# Recognition of an archaeal glutaredoxin domain by a nanobody

Target, a glutaredoxin domain-containing protein from Archaea: MDIRVYTTGVCPNCKQLKQALEKQNKTYQEVNMTTAEALTELNMNGVFTLSAPVLQIRNKFYTHDKLFRDNNLDINSLNNILSQEESA

Starting nanobody (VHH): QVQLVESGGGLVQPGGSLRLSCAASGFTFSDYTMTWVRQAPGKGPEWIAVINPDGSIGRTDSTKGRFTISRDNAKNTLYLQMTSLKPEDTALYYCAKPSESEPSYDGFYRGPGTQVTVSS

Residues are numbered sequentially along each chain, not by an antibody scheme. Every structure and every effect on binding described here is computed rather than measured.

The site combines a target helix, bearing Ala36, Leu39, Thr40 and Asn43, with loops containing Thr34 and Phe48 to Ala52. The nanobody's framework Trp47 lies against the helix and Phe48, while its Val50, Asn52 and Thr60 also meet the helix. Its Thr33, Pro98 and Phe108 gather around target Thr34, and its Asp106 pairs backbones with target Ala52. Each mutant is compared with its parent, the best design up to that point.

## 1. Tyr105→His

Tyr105→His, in CDR3, leaves predicted binding about the same. The tyrosine has no steady partner, whereas histidine rests against target Pro12 and Asn71 and hydrogen-bonds through its backbone to Asn13. Binder Glu100 also gains hydrogen bonds to target Val10 and Thr34. The extra contacts bring no clear advantage, and the parent stays.

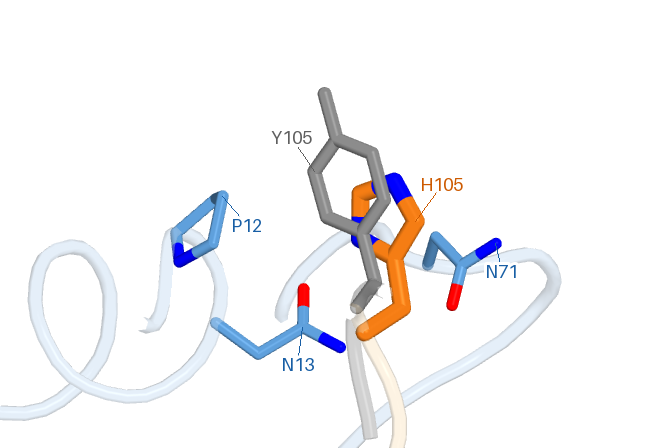
Tyr105→His, with the old side chain in gray, the new one in orange, and target Pro12, Asn13 and Asn71 in blue. Each close-up shows one of several predicted models, with close polar atoms joined by dashes; the text follows the consensus of the predictions, so the two can differ.

## 2. Ser104→Asp/Tyr105→His/Phe108→Trp

The CDR3 combination Ser104→Asp/Tyr105→His/Phe108→Trp is favored by the calculation and becomes the parent. Trp108 keeps the phenylalanine's contacts with target Thr34 and Leu50, reaches Thr8 and Leu39, and hydrogen-bonds to the Leu50 backbone, as an indole can and a phenyl ring cannot. His105 repeats its earlier contacts, while Asp104 brushes target Val10 and Pro12 where serine had no lasting contact. Binder Thr35 and Val37 now meet target Leu50, and Trp47 pairs backbones with target Phe48. This mutant alone cannot apportion the credit.

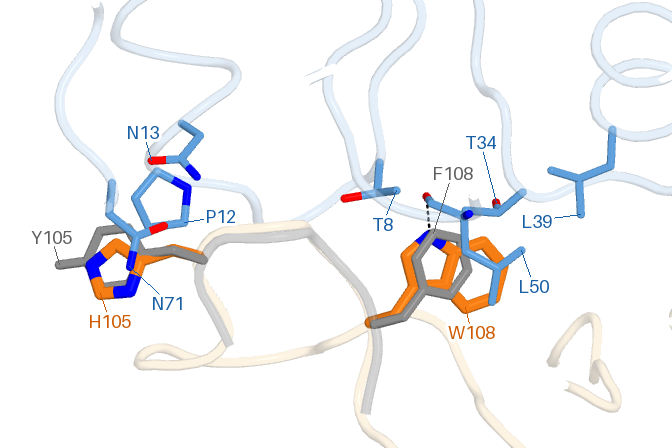
Phe108→Trp and Tyr105→His among target Thr8, Pro12, Asn13, Thr34, Leu39, Leu50 and Asn71.

## 3. Gly107→Tyr

With Gly107→Tyr in CDR3, predicted binding is weaker. The glycine lies just within reach of target Thr8, Val10 and Cys11, and may leave little room for a side chain. The mutant cannot be placed reliably, so crowding remains an inference. Glycine is kept.

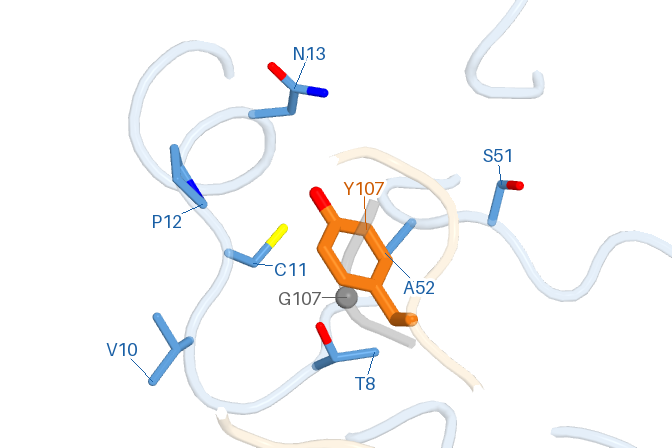
Gly107→Tyr near target Thr8, Val10, Cys11 and Ala52.

## 4. Asp106→Asn

The calculation disfavors Asp106→Asn, also in CDR3. The parent's aspartate touches and hydrogen-bonds to target Ser51 while pairing backbones with Ala52. Asparagine is similar in shape but neutral, which suggests that the carboxylate matters, although the mutant's own contacts are uncertain.

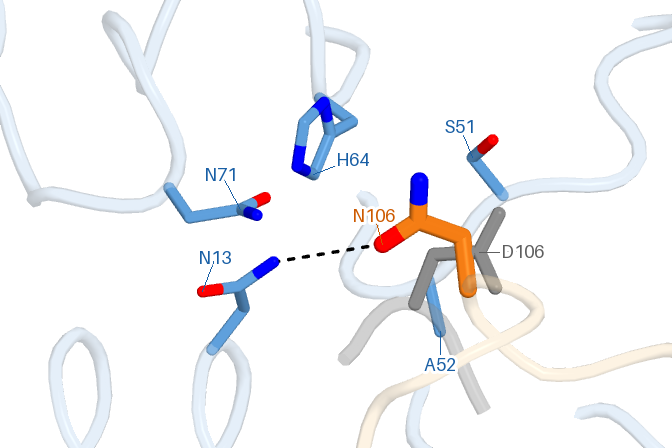
Asp106→Asn with target Asn13, Ser51, Ala52, His64 and Asn71.

## 5. Trp108→Phe

The reversion Trp108→Phe is predicted to be harmful. It yields no dependable model of the complex, but it isolates one change from mutant 2 and shows that tryptophan contributes. The likely reasons are the indole's broader surface and its hydrogen bond to the backbone of target Leu50.

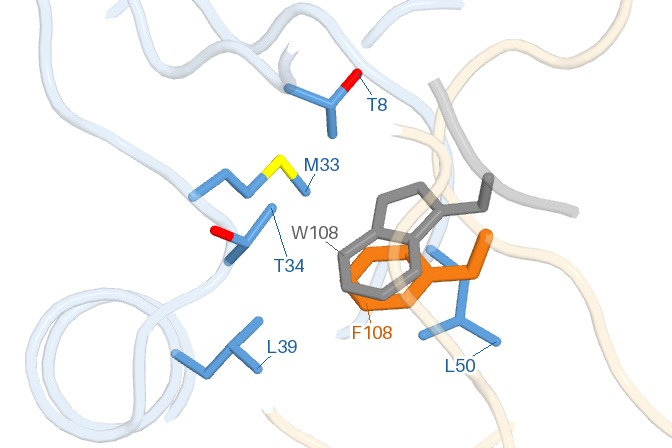
Trp108→Phe amid target Thr8, Met33, Thr34, Leu39 and Leu50.

## 6. Thr33→His

Thr33→His, in CDR1, weakens predicted binding. Threonine sits against target Thr34 and hydrogen-bonds to its backbone. A bulkier imidazole probably cannot reproduce that short-range geometry, though how this mutant sits is unresolved.

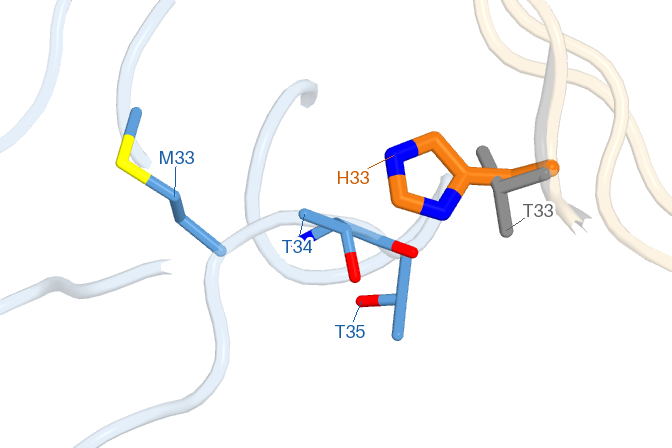
Thr33→His, laid onto the parent's pose, beside target Met33, Thr34 and Thr35.

## 7. Gly107→Ser

Predicted binding is much weaker with Gly107→Ser. No trustworthy arrangement emerges to compare with the glycine's light contacts. Since even a small side chain is costly, the position may demand either very close approach or a backbone conformation that only glycine adopts easily.

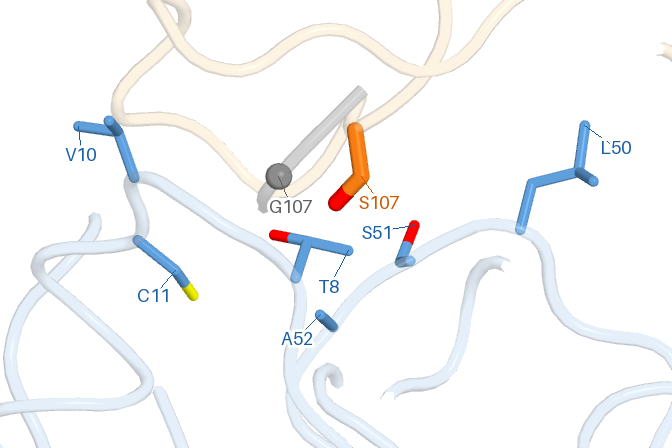
Gly107→Ser with target Thr8, Val10, Cys11, Leu50, Ser51 and Ala52.

## 8. Ser56→Val

With Ser56→Val in CDR2, the modelled interface improves greatly, and this mutant becomes the parent. Serine grazes target Ala36, and valine grazes both Ala36 and Glu37. So small a difference does not explain so large an effect. A branched, nonpolar side chain may suit the edge of the helix or steady the CDR2 loop.

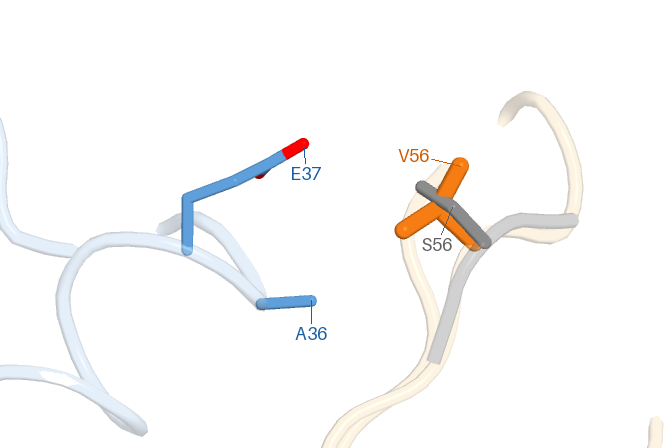
Ser56→Val beside target Ala36 and Glu37.

## 9. Val56→Ile

Val56→Ile is predicted to be harmless but offers no gain, so valine stays. Isoleucine makes the same glancing contacts with target Ala36 and Glu37. Both residues are nonpolar and β-branched, and the extra carbon apparently finds nothing more to cover.

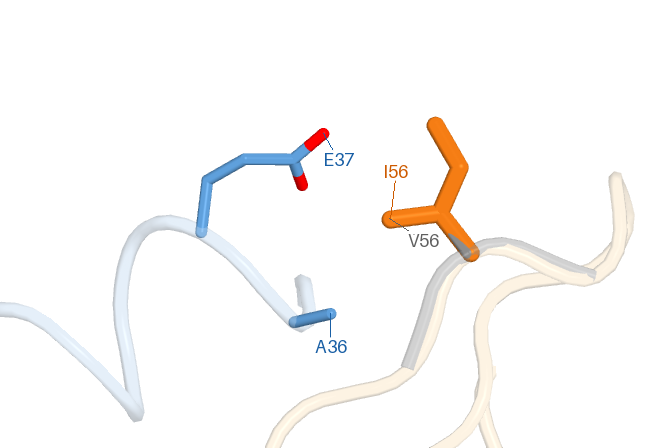
Val56→Ile next to target Ala36 and Glu37.

## 10. Val56→Tyr/Glu100→Phe/His105→Asn

Val56→Tyr/Glu100→Phe/His105→Asn, spanning CDR2 and CDR3, is strongly disfavored by the calculation. Locally, each new residue finds partners. Tyr56 lies more fully against target Ala36 and Glu37, and Phe100 trades a faint contact with target Val10 for packing against Gly9. Asn105 hydrogen-bonds to target Asn71 but gives up Pro12 and the backbone pairing with Asn13.

Elsewhere, binder Val37 leaves target Leu50, Glu102 leaves target Pro12, and Asp106 loses its hydrogen bond to target Ser51. These losses may outweigh the gains, but no single change can be blamed.

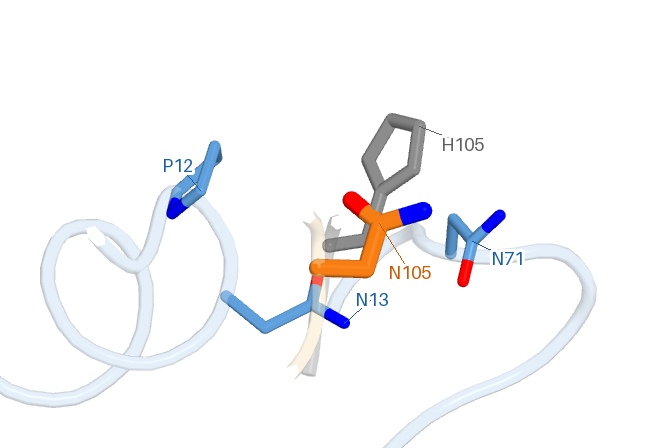
His105→Asn with target Pro12, Asn13 and Asn71.

## 11. Ser101→Asn

The modelled interface deteriorates sharply with Ser101→Asn in CDR3. Either residue only skims target Val10, and the differences appear further along the loop. Glu102 parts from target Pro12, and Asp106 loses its hydrogen bonds to target Ser51 and Ala52. Serine probably supports the loop shape that positions these residues.

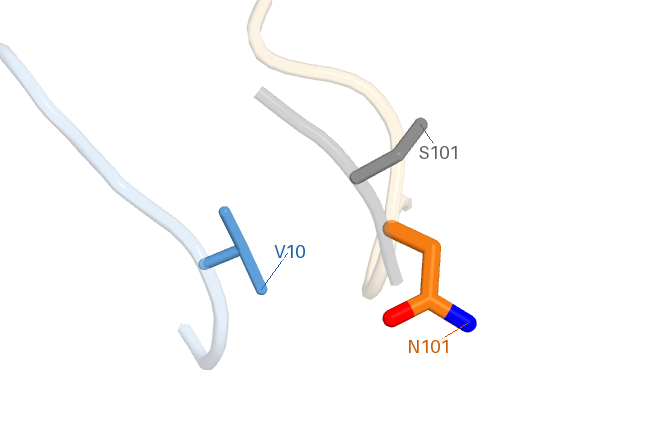
Ser101→Asn near target Val10.

## 12. Ile57→Tyr

Ile57→Tyr, in CDR2, gives weaker predicted binding. Both side chains make only marginal contact with target Ala36. Binder Thr33 gains a contact with target Thr35, while Glu102 loses target Pro12. This hints at a small shift of the nanobody, but the local contacts offer no explanation.

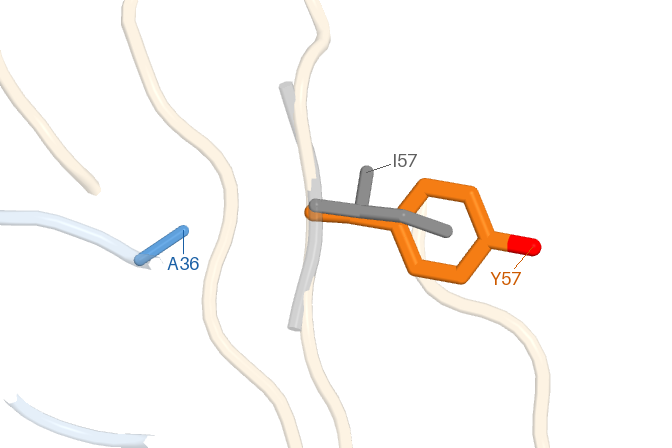
Ile57→Tyr near target Ala36.

## 13. Asp106→Thr

Asp106→Thr is predicted to be very harmful. Threonine still touches target Ser51 and pairs backbones with Ala52, but the hydrogen bond to Ser51 disappears, as does the backbone pairing of His105 with target Asn13. Together with the asparagine mutant, this suggests that a merely polar side chain cannot replace the carboxylate, a stronger hydrogen-bond acceptor.

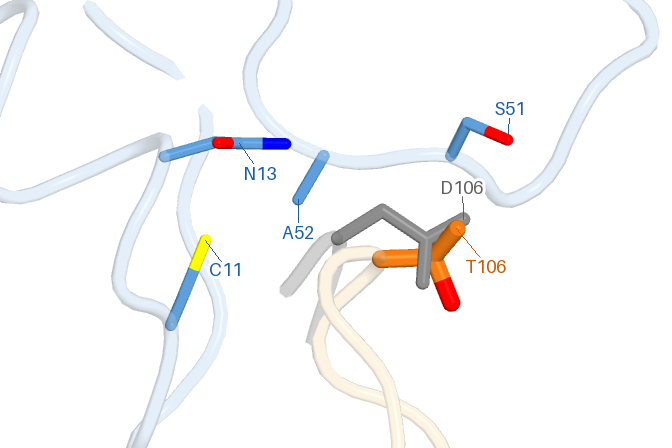
Asp106→Thr with target Cys11, Asn13, Ser51 and Ala52.

## 14. Pro103→Asp

Predicted binding is stronger with Pro103→Asp in CDR3, and the change is carried forward. Neither residue holds a steady contact with the target, and the Gly107 backbone even loses a hydrogen bond to target Thr8, so the contacts do not account for the gain. Release of proline's backbone constraint, or the added negative charge, might be responsible.

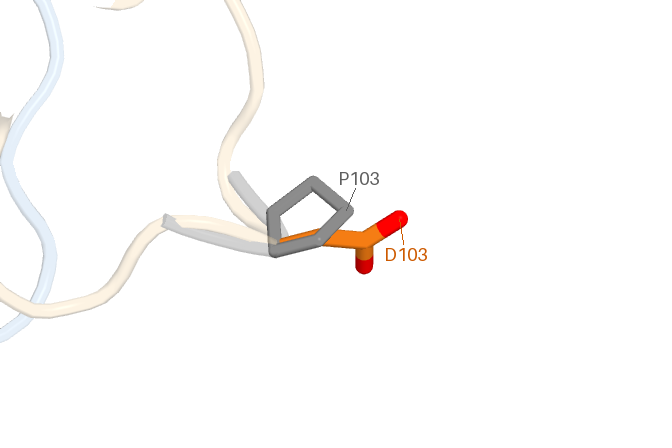
Pro103→Asp, with no target residue close enough to be drawn.

## 15. Gly58→Pro/Ser99→Ala/Glu102→Gln

The calculation heavily disfavors Gly58→Pro/Ser99→Ala/Glu102→Gln. In the parent, Gly58 of CDR2 lightly touches target Ala36 and Thr40, and Ser99 of CDR3 brushes target Val10. Glu102 rests on target Pro12 and forms a salt bridge with Lys15. The changes restrict a flexible backbone, remove a hydroxyl and neutralize the bridging charge. Any of these could matter, and the mutant's placement is too uncertain to tell them apart.

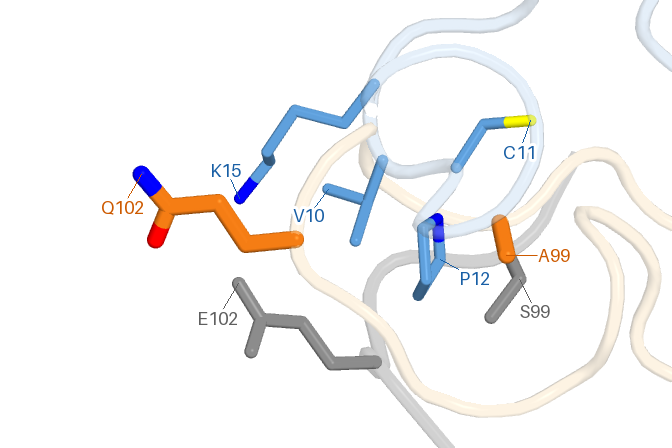
Glu102→Gln and Ser99→Ala, laid onto the parent's pose, with target Val10, Cys11, Pro12 and Lys15.

## 16. Gly107→Ile

Gly107→Ile makes predicted binding much weaker. Where glycine scarcely meets the target, isoleucine presses against its Thr8, Met33, Thr34 and Ala52. Binder Pro45 and Trp108 gain contacts too. However, binder Thr35 loses target Leu50, and Trp47 loses both target Thr40 and its backbone pairing with Phe48. The side chain appears to fit only by displacing other parts of the interface.

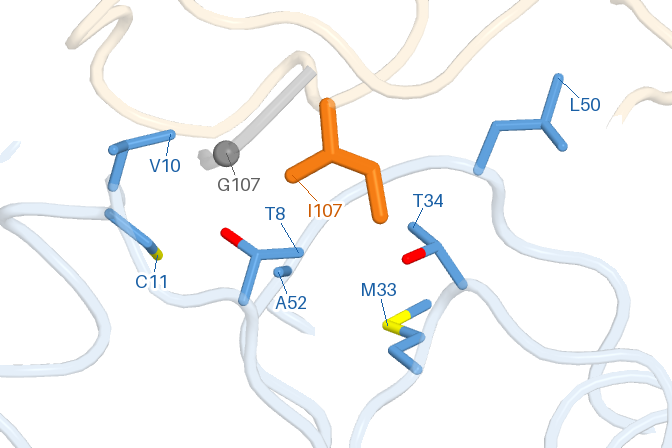
Gly107→Ile among target Thr8, Val10, Cys11, Met33, Thr34, Leu50 and Ala52.

## 17. Gly107→Ala

With Gly107→Ala, the modelled interface deteriorates severely. The new methyl group meets target Thr8, but His105 loses its backbone pairing with target Asn13, and Asp106 its hydrogen bonds to target Ser51 and Ala52. Even this smallest addition seems to push the neighboring residues out of position.

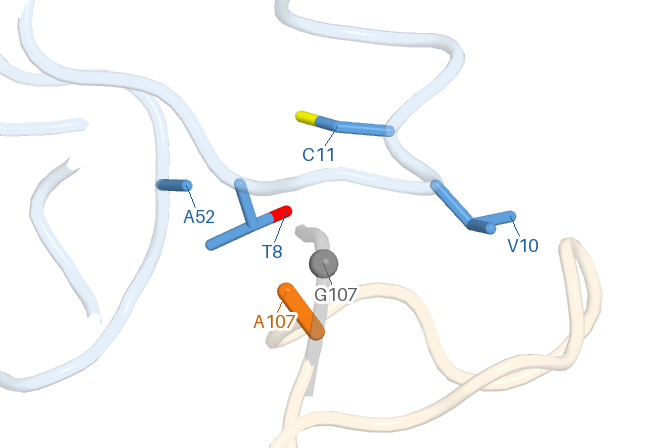
Gly107→Ala with target Thr8, Val10, Cys11 and Ala52.

## The resulting design

The best design is mutant 14, carrying Ser56→Val/Pro103→Asp/Ser104→Asp/Tyr105→His/Phe108→Trp. Its predicted binding is much stronger than that of the starting nanobody, and its interface is modelled with confidence.

Final sequence: QVQLVESGGGLVQPGGSLRLSCAASGFTFSDYTMTWVRQAPGKGPEWIAVINPDGVIGRTDSTKGRFTISRDNAKNTLYLQMTSLKPEDTALYYCAKPSESEDDHDGWYRGPGTQVTVSS

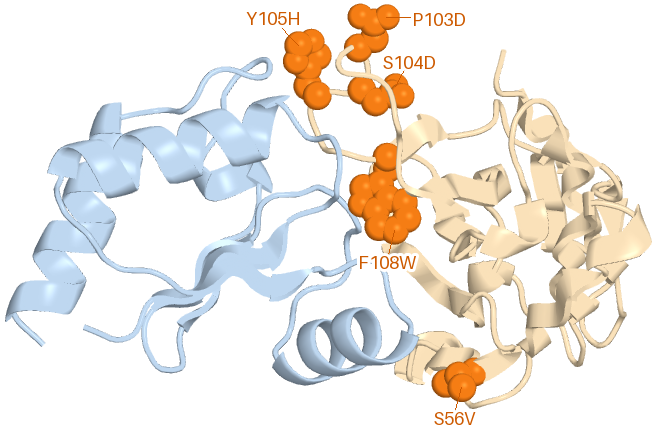
The whole final complex, with the target in pale blue, the binder in pale orange, and side chains that differ from the start as orange spheres.

## What the target asks of a binder

The predictions favor a CDR3 built around Asp106, Gly107 and Trp108: a carboxylate for target Ser51, no side chain beside target Thr8, and an indole that both packs and bonds to the backbone of target Leu50. His105 contributes backbone bonds to target Asn13, and Glu102 a salt bridge to target Lys15, although neither side chain is shown to help on its own. Against the helix and adjoining loops, the models rest on the binder's aromatic Trp47, nonpolar Val37 and Val50, and small hydrogen-bonding Thr33, Asn52 and Thr60, of which only Thr33 is tested.

At the binder's periphery, the calculation prefers valine or isoleucine at 56, isoleucine over tyrosine at 57, serine over asparagine at 101, and aspartate over proline at 103. It disfavors every tested replacement of Thr33, Asp106, Gly107 and Trp108. Above all, it argues against extra local packing that costs hydrogen bonds to the target's loops.